# A nanobody against N(6)-L-threonylcarbamoyladenine synthase

The target is N(6)-L-threonylcarbamoyladenine synthase from Pseudomonadota.

Target sequence: MKILAFDTCFDGCSVCVAELRDNSVVALSSRMERFETGHAERLIPMIGETMEEARVAFGDLDRIAVTVGPGTFTGTRIGIAAARSLALATSAPTVGVSSLAVMAEVAGRTIDAEMLAVVTDARRGEVYAQLFSGRGGRNAYSEPLLLPIDDAARLGGRGAIVFVGSGAAAVAEAAVRHGRAARAALPDLLPDAVALASIAAGLEASDAPLAPFYLRPPDAKPQDKAIARV

Starting nanobody, numbered sequentially along its chain: QVQLVEYGGGSVQAGGYLRLSCVASGSISGIDAMGWYRQAPGKERELVASITTGGSTNYADSVKGRFTISRDNAKNTVYLQMNSLKPEDTAVYYCAAASYITGRREYWGQGTQVTVSS

In silico complex, binder last:
């Protein structure tokens, strides 16, 4: 199985061409570039360069994986539009993955924690937040949320936690003020297309349209409401 | 694709019991929670009970103390033990599953009828 994976949700762009061999994902080629703007101009050339370096033709793709947010409005839409266009051109099915789940998968490479939250700055005293078991991005305890910093600080209850991402310092400080055992790590964490390919290889590709994660105002209570409702 | 199949619906007298099961199959590695919803005729669908992969449970107030949700992770199966059944528990019961990490967040079974007669 050959997978093209890419992310444009935050301050950069990441592309990976990978192959699934014996339940292991092998990156044939990958690129990551950090920048704040220019995602639309950079993404397609990066895909072409990464595909060429991997020596994989677009017709040989079995799956297209993309992050579907949370993220910047423009960045998230650029990635989804590219994935839809490539799927039409190649007939390859798509997999959409939370940007925060991809970041948790990256964090799991260096952080050994029983509970981990990815928290990224969403401005106005809020963060995008998602709770994980701390063993990577595949065991989520919550959906992606938009939370005030104080509510994110109570995410997952009162147990010890590691916060990662651009909002981690502020959220960990708030958690410590509330008497919680918490620390911050990885303030520069971004989604990584190699991690995205690894997650997507274990997921079923879908005919359903890709859609961004909509950010809804959080409930007023930080609790174990981890179940999506209809 | 994830498929959910419900078993164990039927008719019982008030005060009786039923056990529902829901078997998940297909690409289930992305499933973070499973649960049961119910819908009586002319009413909105409501959550009955849910359980996460980590074992955290949630119950509707109307079923607390009477219903118990449990999970067998090895079999990808969720059970709903329904005790002390009342006529107001009469509904179609739907198994549901959620992914917290994919752009497709919800899956539904076909539903199973539970009828509680007085």
């Amino acid at each position: 199985m050959k997978i093209l994976a890419f992310d444009t949700c935050f301050d950069g762009c990441s592309v990976c061409v990978a192959e699934l061999r014996d339940n292991s994902v092998v990156a044939l080629s990958s690129r990551m570039e950090r920048f704040e703007t220019g995602h639309a101009e950079r993404l397609i050339p990066m895909i072409g360069e990464t595909m060429e370096e991997a020596r994989v033709a677009f017709g040989d793709l079995d799956r297209i994986a993309v992050t579907v947010g949370p993220g910047t409005f423009t960045g998230t839409r650029i990635g989804i539009a590219a994935a839809r266009s490539l799927a039409l051109a190649t007939s390859a099915p798509t997999v959409g993955v939370s940007s925060l789940a991809v970041m948790a998968e990256v964090a799991g490479r260096t952080i050994d924690a029983e509970m981990l939250a990815v928290v990224t700055d969403a401005r106005r005293g809020e963060v995008y937040a998602q709770l994980f078991s701390g063993r990577g991005g595949r065991n989520a305890y919550s959906e992606p949320l938009l939370l005030p910093i104080d509510d994110a600080a109570r995410l997952g209850g009162r147990g010890a936690i590691v916060f990662v991402g651009s909002g981690a310092a502020a959220v960990a400080e708030a958690a410590v003020r509330h008497g919680r055992a918490a620390r911050a790590a990885l303030p520069d964490l971004l989604p990584d297309a190699v991690a995205l390919a690894s997650i997507a290889a274990g997921l079923e590709a879908s005919d359903a349209p890709l859609a961004p994660f909509y950010l809804r105002p959080p409930d007023a209570k930080p609790q174990d409401k981890a179940i999506a409702r209809v | 694709q994830v498929q959910l199949v419900e078993y164990g619906g039927g008719s019982v007298q008030a005060g009786g019991y039923l056990r529902l099961s829901c078997v998940a199959s297909g690409s289930i590695s992305g499933i973070d929670a499973m649960g049961w919803y119910r819908q009586a005729p002319g009413k909105e669908r409501e959550l009955v009970a849910s359980i996460t992969t980590g074992g955290s449970t949630n119950y509707a107030d109307s079923v607390k103390g009477r219903f118990t949700i449990s999970r067998d992770n090895a079999k990808n199966t969720v059970y709903l033990q329904m005790n002390s059944l009342k006529p107001e528990d009469t509904a179609v019961y739907y198994c549901a599953a959620a992914s917290y990490i994919t752009g497709r967040r919800e899956y539904w079974g076909q539903g199973t009828q539970v009828t509680v007669s007085s």

Nothing here has been measured at the bench: the structures and all effects on binding are computed predictions.

## CDR3 and the neighbouring loops

Can CDR3 use a smaller side chain at position 102? The mutation p.Thr102Ser takes a methyl group from a binder residue that rests against the target's Leu203. It is predicted to destabilize the complex, so the starting nanobody remains the parent sequence, the best design so far and the basis for the next variant. The variant cannot be placed reliably on the target. Serine may offer too little nonpolar surface to the leucine.

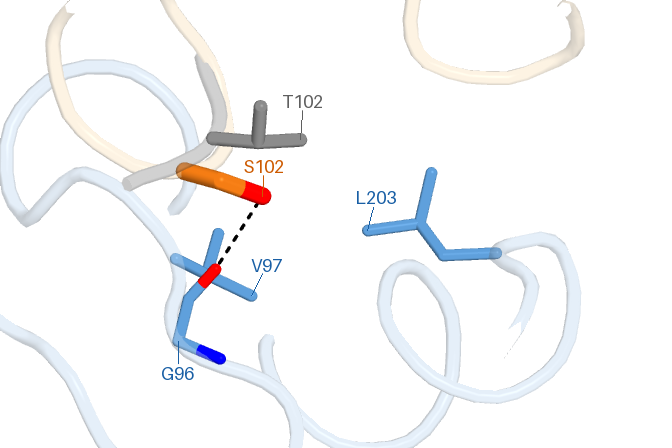
Close-up of p.Thr102Ser, with the old side chain in gray, the new one in orange, and the target's Gly96, Val97 and Leu203 in blue. Dashes in these pictures mark polar contacts in a single prediction; the text goes by what most predictions agree on, which may be fewer bonds.

What do positive charges do in CDR1 and CDR2? This variant pairs p.Ser29Lys with p.Ser50Arg. Ser29 hydrogen-bonds to the backbone of target Gly202, while Ser50 only brushes target Ile227. Predicted affinity stays about level, and the parent sequence is kept. The pose shifts: Lys29 merely grazes Gly202, Arg50 lands near the like charge of target Arg229, and binder Ile101 picks up target Leu203. Gains and losses may cancel.

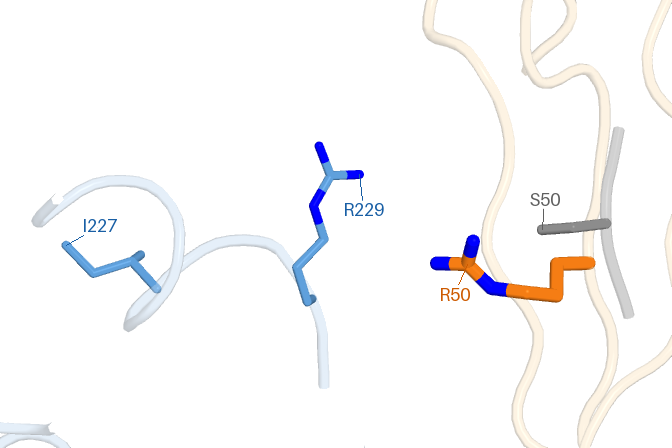
Close-up of p.Ser50Arg with target Ile227 and Arg229.

How does CDR3 respond to larger residues, p.Tyr100Trp and p.Thr102Gln? Tyr100 lies along the target's Ala140 to Glu143 loop and Ala226, with hydrogen bonds involving target Gln130 and Ile227. Thr102 meets target Leu203. The pair is predicted to boost binding and becomes the parent sequence.

In a shifted pose, Trp100 covers target Ala140, Ser142, Glu143 and Pro144, and Gln102 still reaches Leu203. Binder Ile101 gains target Ile199, while binder Arg104 hydrogen-bonds to the Pro144 backbone and leans on target Phe213. The broad indole ring plausibly seats the loop better, though either mutation could contribute.

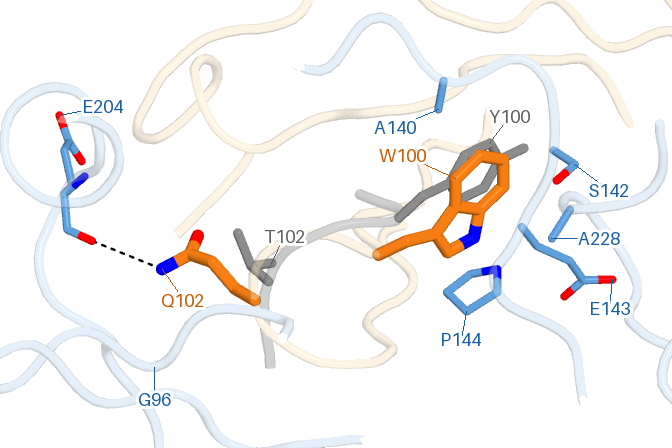
Close-up of p.Tyr100Trp and p.Thr102Gln with target Gly96, Ala140, Ser142, Glu143, Pro144, Glu204 and Ala228.

## The base of CDR3 and the loop around target Ser142

What happens with p.Ala97Pro? Ala97 sits at the base of CDR3 and has no lasting contact with the target. The mutation is predicted to be severely damaging and is dropped. No dependable pose emerges. Proline restricts the backbone and lacks an amide hydrogen, so it may distort the strand that launches CDR3.

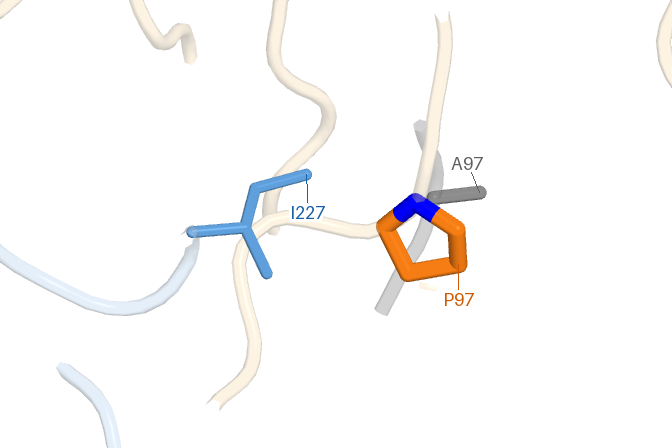
Close-up of p.Ala97Pro near target Ile227, with the variant laid onto the earlier design's pose.

And p.Asn58Lys combined with p.Trp100Tyr? Asn58, in CDR2, stays clear of the target, whereas Trp100 spans target Ala140 and Ser142 to Pro144. Predicted affinity falls, leaving the parent sequence as it is. Lys58 also makes no steady contact. Tyr100 regains target Gln130 and Tyr141 but misses Pro144, and as the pose moves, binder Arg104 loses its salt bridge to target Glu143 and its hydrogen bond to Pro144. This fits a preference for tryptophan, although the lysine cannot be ruled out as a cause.

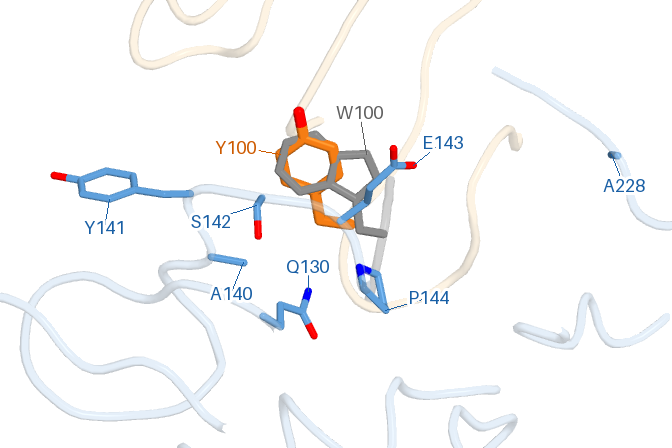
Close-up of p.Trp100Tyr with target Gln130, Ala140 to Pro144, and Ala228.

## CDR1 and the flanks of Trp100

Does the side chain at position 28 matter? The mutation p.Ile28Thr replaces a CDR1 residue with no persistent target contact. It is predicted to be helpful and joins the parent sequence. Thr28 is just as detached from the target, so contacts do not explain the gain. A smaller, more polar residue may suit the loop itself.

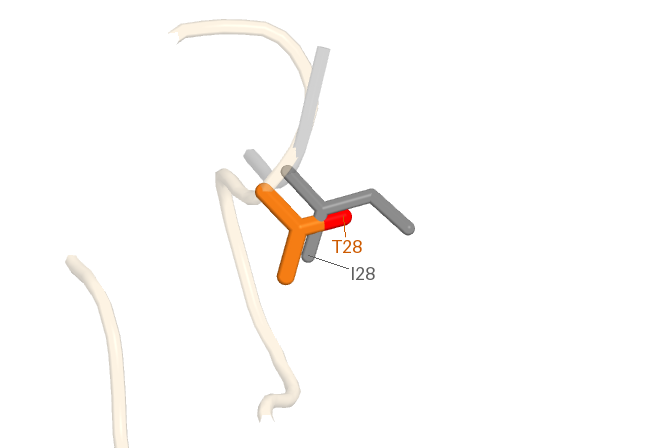
Close-up of p.Ile28Thr, with no target residue near enough to be drawn.

What about altering both sides of CDR3 with p.Ala97Trp and p.Arg104Asn? Ala97 now skims target Val230. Arg104 forms a salt bridge with target Glu143, bonds to the Pro144 backbone and lies against Phe213. This variant is predicted to diminish binding and is set aside.

Trp97 finds no steady partner. The nanobody shifts, and Asn104 hydrogen-bonds to the backbones of target Thr94, Gly96 and Ala208. Binder Trp100 and Gln102 gain contacts, but binder Ser27, Ser29 and Thr52 lose their holds on target Glu204, Gly202 and Ala140. The new bonds apparently do not repay those losses and the missing salt bridge, though the bulky Trp97 may share the blame.

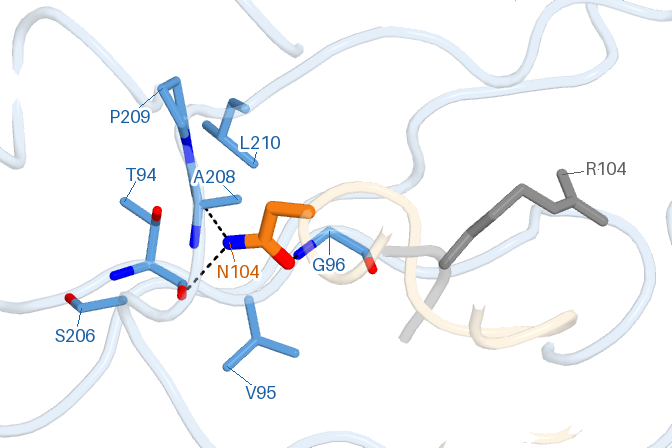
Close-up of p.Arg104Asn with target Thr94 to Gly96, Ser206 and Ala208 to Leu210, with the old binder laid onto the new pose.

Is the length of the side chain at position 101 important? In p.Ile101Val, the outgoing isoleucine nestles against target Ala101 and Ile199 and makes a backbone-to-backbone hydrogen bond with target Ser98. The swap is predicted to be harmless but brings no gain, so isoleucine stays. Val101 keeps the backbone bond and contacts target Leu203 instead, while binder Ala33 gains target Ile227. Either branched hydrophobic residue seems to suit this nonpolar patch.

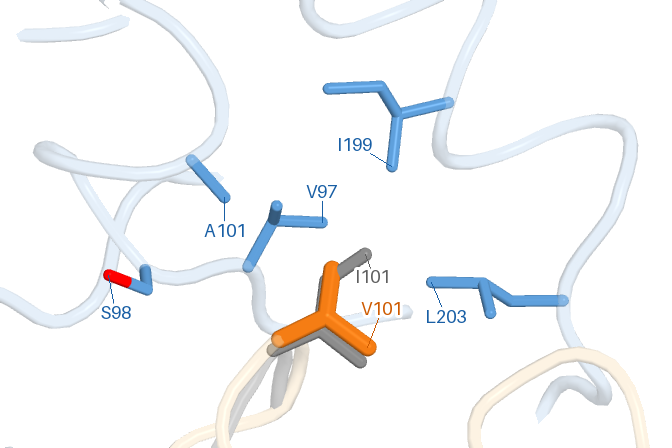
Close-up of p.Ile101Val with target Val97, Ser98, Ala101, Ile199 and Leu203.

## Side chains across the three CDRs

How does CDR1 take the bulkier p.Ser29Met and p.Ala33Tyr? Ser29 has its hydrogen bond to the backbone of target Gly202, and Ala33 lightly touches target Val230. Together the mutations are predicted to be harmful, and neither is kept. Met29 only grazes target Gly202 and Leu203, Tyr33 scarcely reaches target Ile227, and binder Trp100 loses a contact with target Ala228. The added bulk seems to earn little packing. Loss of the serine's bond is an incomplete explanation, since the earlier Lys29 variant lacks it too and holds level.

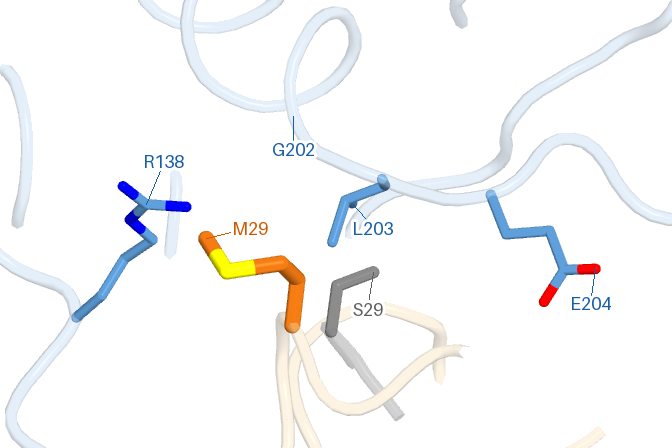
Close-up of p.Ser29Met with target Arg138, Gly202, Leu203 and Glu204.

What comes of p.Ser27Leu with p.Ser56Arg? Ser27 in CDR1 sits against target Glu204, and Ser56 in CDR2 against target Tyr141. The combination is predicted to destabilize the complex, so the parent sequence stands. Both new residues keep those partners, and Arg56 adds target Val230. Binder Trp100 and Gln102 also gain contacts, yet binder Thr52 loses its hydrogen bond to the backbone of target Ala140. Arginine may crowd CDR2 away from that loop, or leucine may be a poor neighbour for a carboxylate.

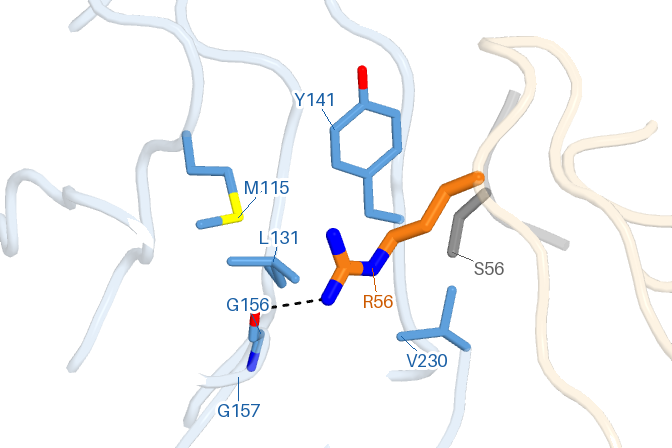
Close-up of p.Ser56Arg with target Met115, Leu131, Tyr141, Gly156, Gly157 and Val230.

Where do p.Thr53Lys and p.Trp100Met lead? Thr53, in CDR2, has glancing contact with target Asn139 and Ala140. Trp100 lies over target Ala140, Ser142 to Pro144, and Ala228. Predicted affinity falls steeply, and the variant is discarded. Its pose is too uncertain to yield contacts. A flexible methionine may be unable to replace the flat ring, but the lysine could also interfere.

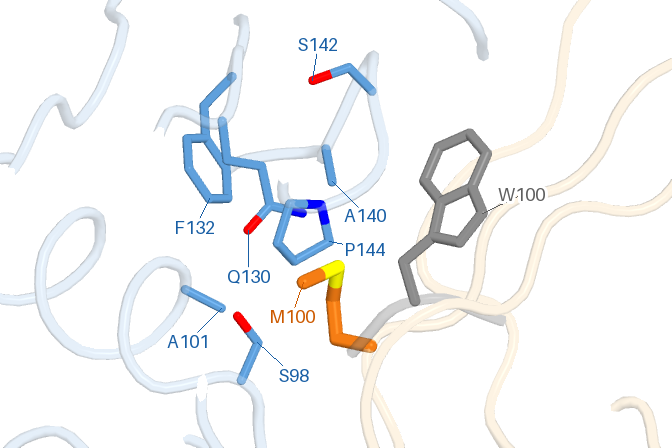
Close-up of p.Trp100Met with target Ser98, Ala101, Gln130, Phe132, Ala140, Ser142 and Pro144.

How does p.Trp100Met fare alongside p.Gly35Ser instead? Gly35, at the end of CDR1, only just meets target Val230, and Trp100 has the same partners as before. This variant is predicted to be highly damaging and is not carried forward. Again there is no trustworthy pose. Methionine is common to both large drops, which points to the loss of tryptophan, although that mutation is never tested alone.

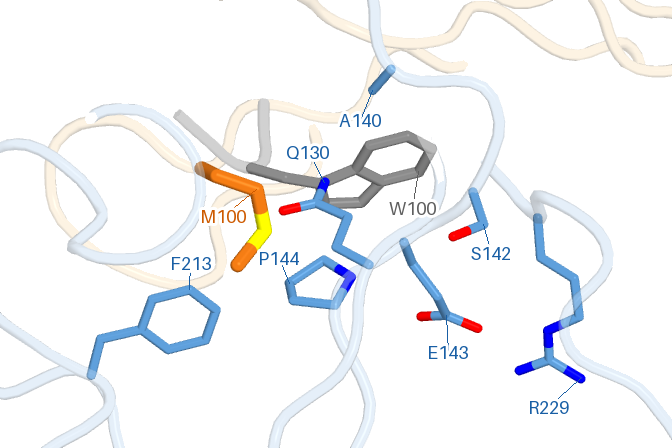
Close-up of p.Trp100Met with target Gln130, Ala140, Ser142 to Pro144, Phe213 and Arg229, with the variant laid onto the earlier design's pose.

## Around target Val230 and Glu143

What does p.Ser29Lys do in the company of p.Ala98Phe? Ser29 bonds to the backbone of target Gly202, and Ala98 in CDR3 touches target Val230. The pair is predicted to be advantageous, and both enter the parent sequence. Lys29 makes only faint contact with target Gly202 and Leu203. Phe98 lies against Val230, and binder Trp100 trades target Ala228 for that same valine. Aromatic packing around a hydrophobic side chain is a plausible reason, but the two mutations are not separated.

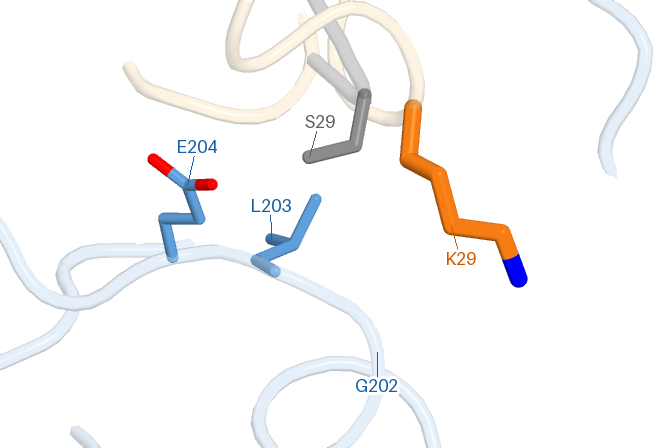
Close-up of p.Ser29Lys with target Gly202, Leu203 and Glu204.

How does CDR2 respond to p.Ser50Arg with p.Ser56Gly? Ser50 now rests on target Val230, and Ser56 on target Tyr141. Predicted affinity rises, making this the parent sequence. Arg50 forms a salt bridge with target Glu143, Gly56 retains only slight contact with Tyr141, and binder Trp100 lets go of Val230. In the earlier background, Arg50 sits near a positive charge, so its value probably depends on the pose letting it reach the glutamate. Glycine may contribute by giving CDR2 room.

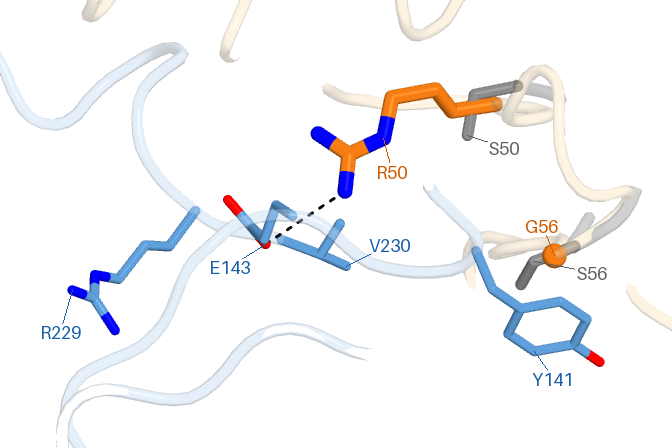
Close-up of p.Ser50Arg and p.Ser56Gly with target Tyr141, Glu143, Arg229 and Val230.

## The whole interface

The best design overall carries p.Ile28Thr, p.Ser29Lys, p.Ser50Arg, p.Ser56Gly, p.Ala98Phe, p.Tyr100Trp and p.Thr102Gln. It is predicted to bind far better than the starting nanobody, and its interface is modelled with confidence.

Final sequence: QVQLVEYGGGSVQAGGYLRLSCVASGSTKGIDAMGWYRQAPGKERELVARITTGGGTNYADSVKGRFTISRDNAKNTVYLQMNSLKPEDTAVYYCAAFSWIQGRREYWGQGTQVTVSS

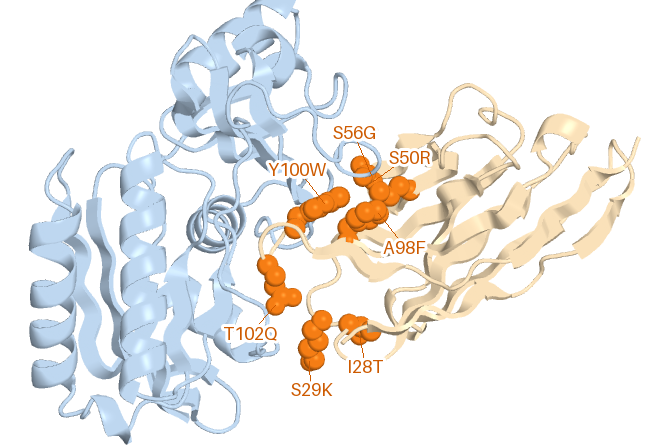
The whole final complex, with the target in pale blue, the binder in pale orange and the side chains that differ from the start as orange spheres.

## What this target wants from a binder

The predictions favor a binder that grips the target's Ala140 to Pro144 loop. That means a broad aromatic ring at binder position 100, with tryptophan the best of those tried, and an arginine at 50 placed to reach Glu143. Binder Asp32 adds packing there, while Thr52 and Gly54 hydrogen-bond to the loop's backbone.

Elsewhere in CDR3, the predictions favor isoleucine or valine at 101, with its backbone bonded to target Ser98, and a residue at 102 that can reach target Leu203, such as glutamine or threonine. Binder Arg104 lies against target Phe213, and in CDR1 the small, polar Ser27 hydrogen-bonds to target Glu204. Threonine is preferred to isoleucine at 28 despite making no steady contact. Phe98, Lys29 and Gly56 belong to favored pairs, with their individual worth unresolved.

The clearest things to avoid are proline at 97 and serine at 102, followed by methionine at 100. Larger residues at 27, 33, 53 and 56 and asparagine at 104 also look risky, though each is seen only in combination. Extra contacts alone are a poor guide: variants that gain some while losing the bond from binder Thr52 to target Ala140 are predicted to bind less well.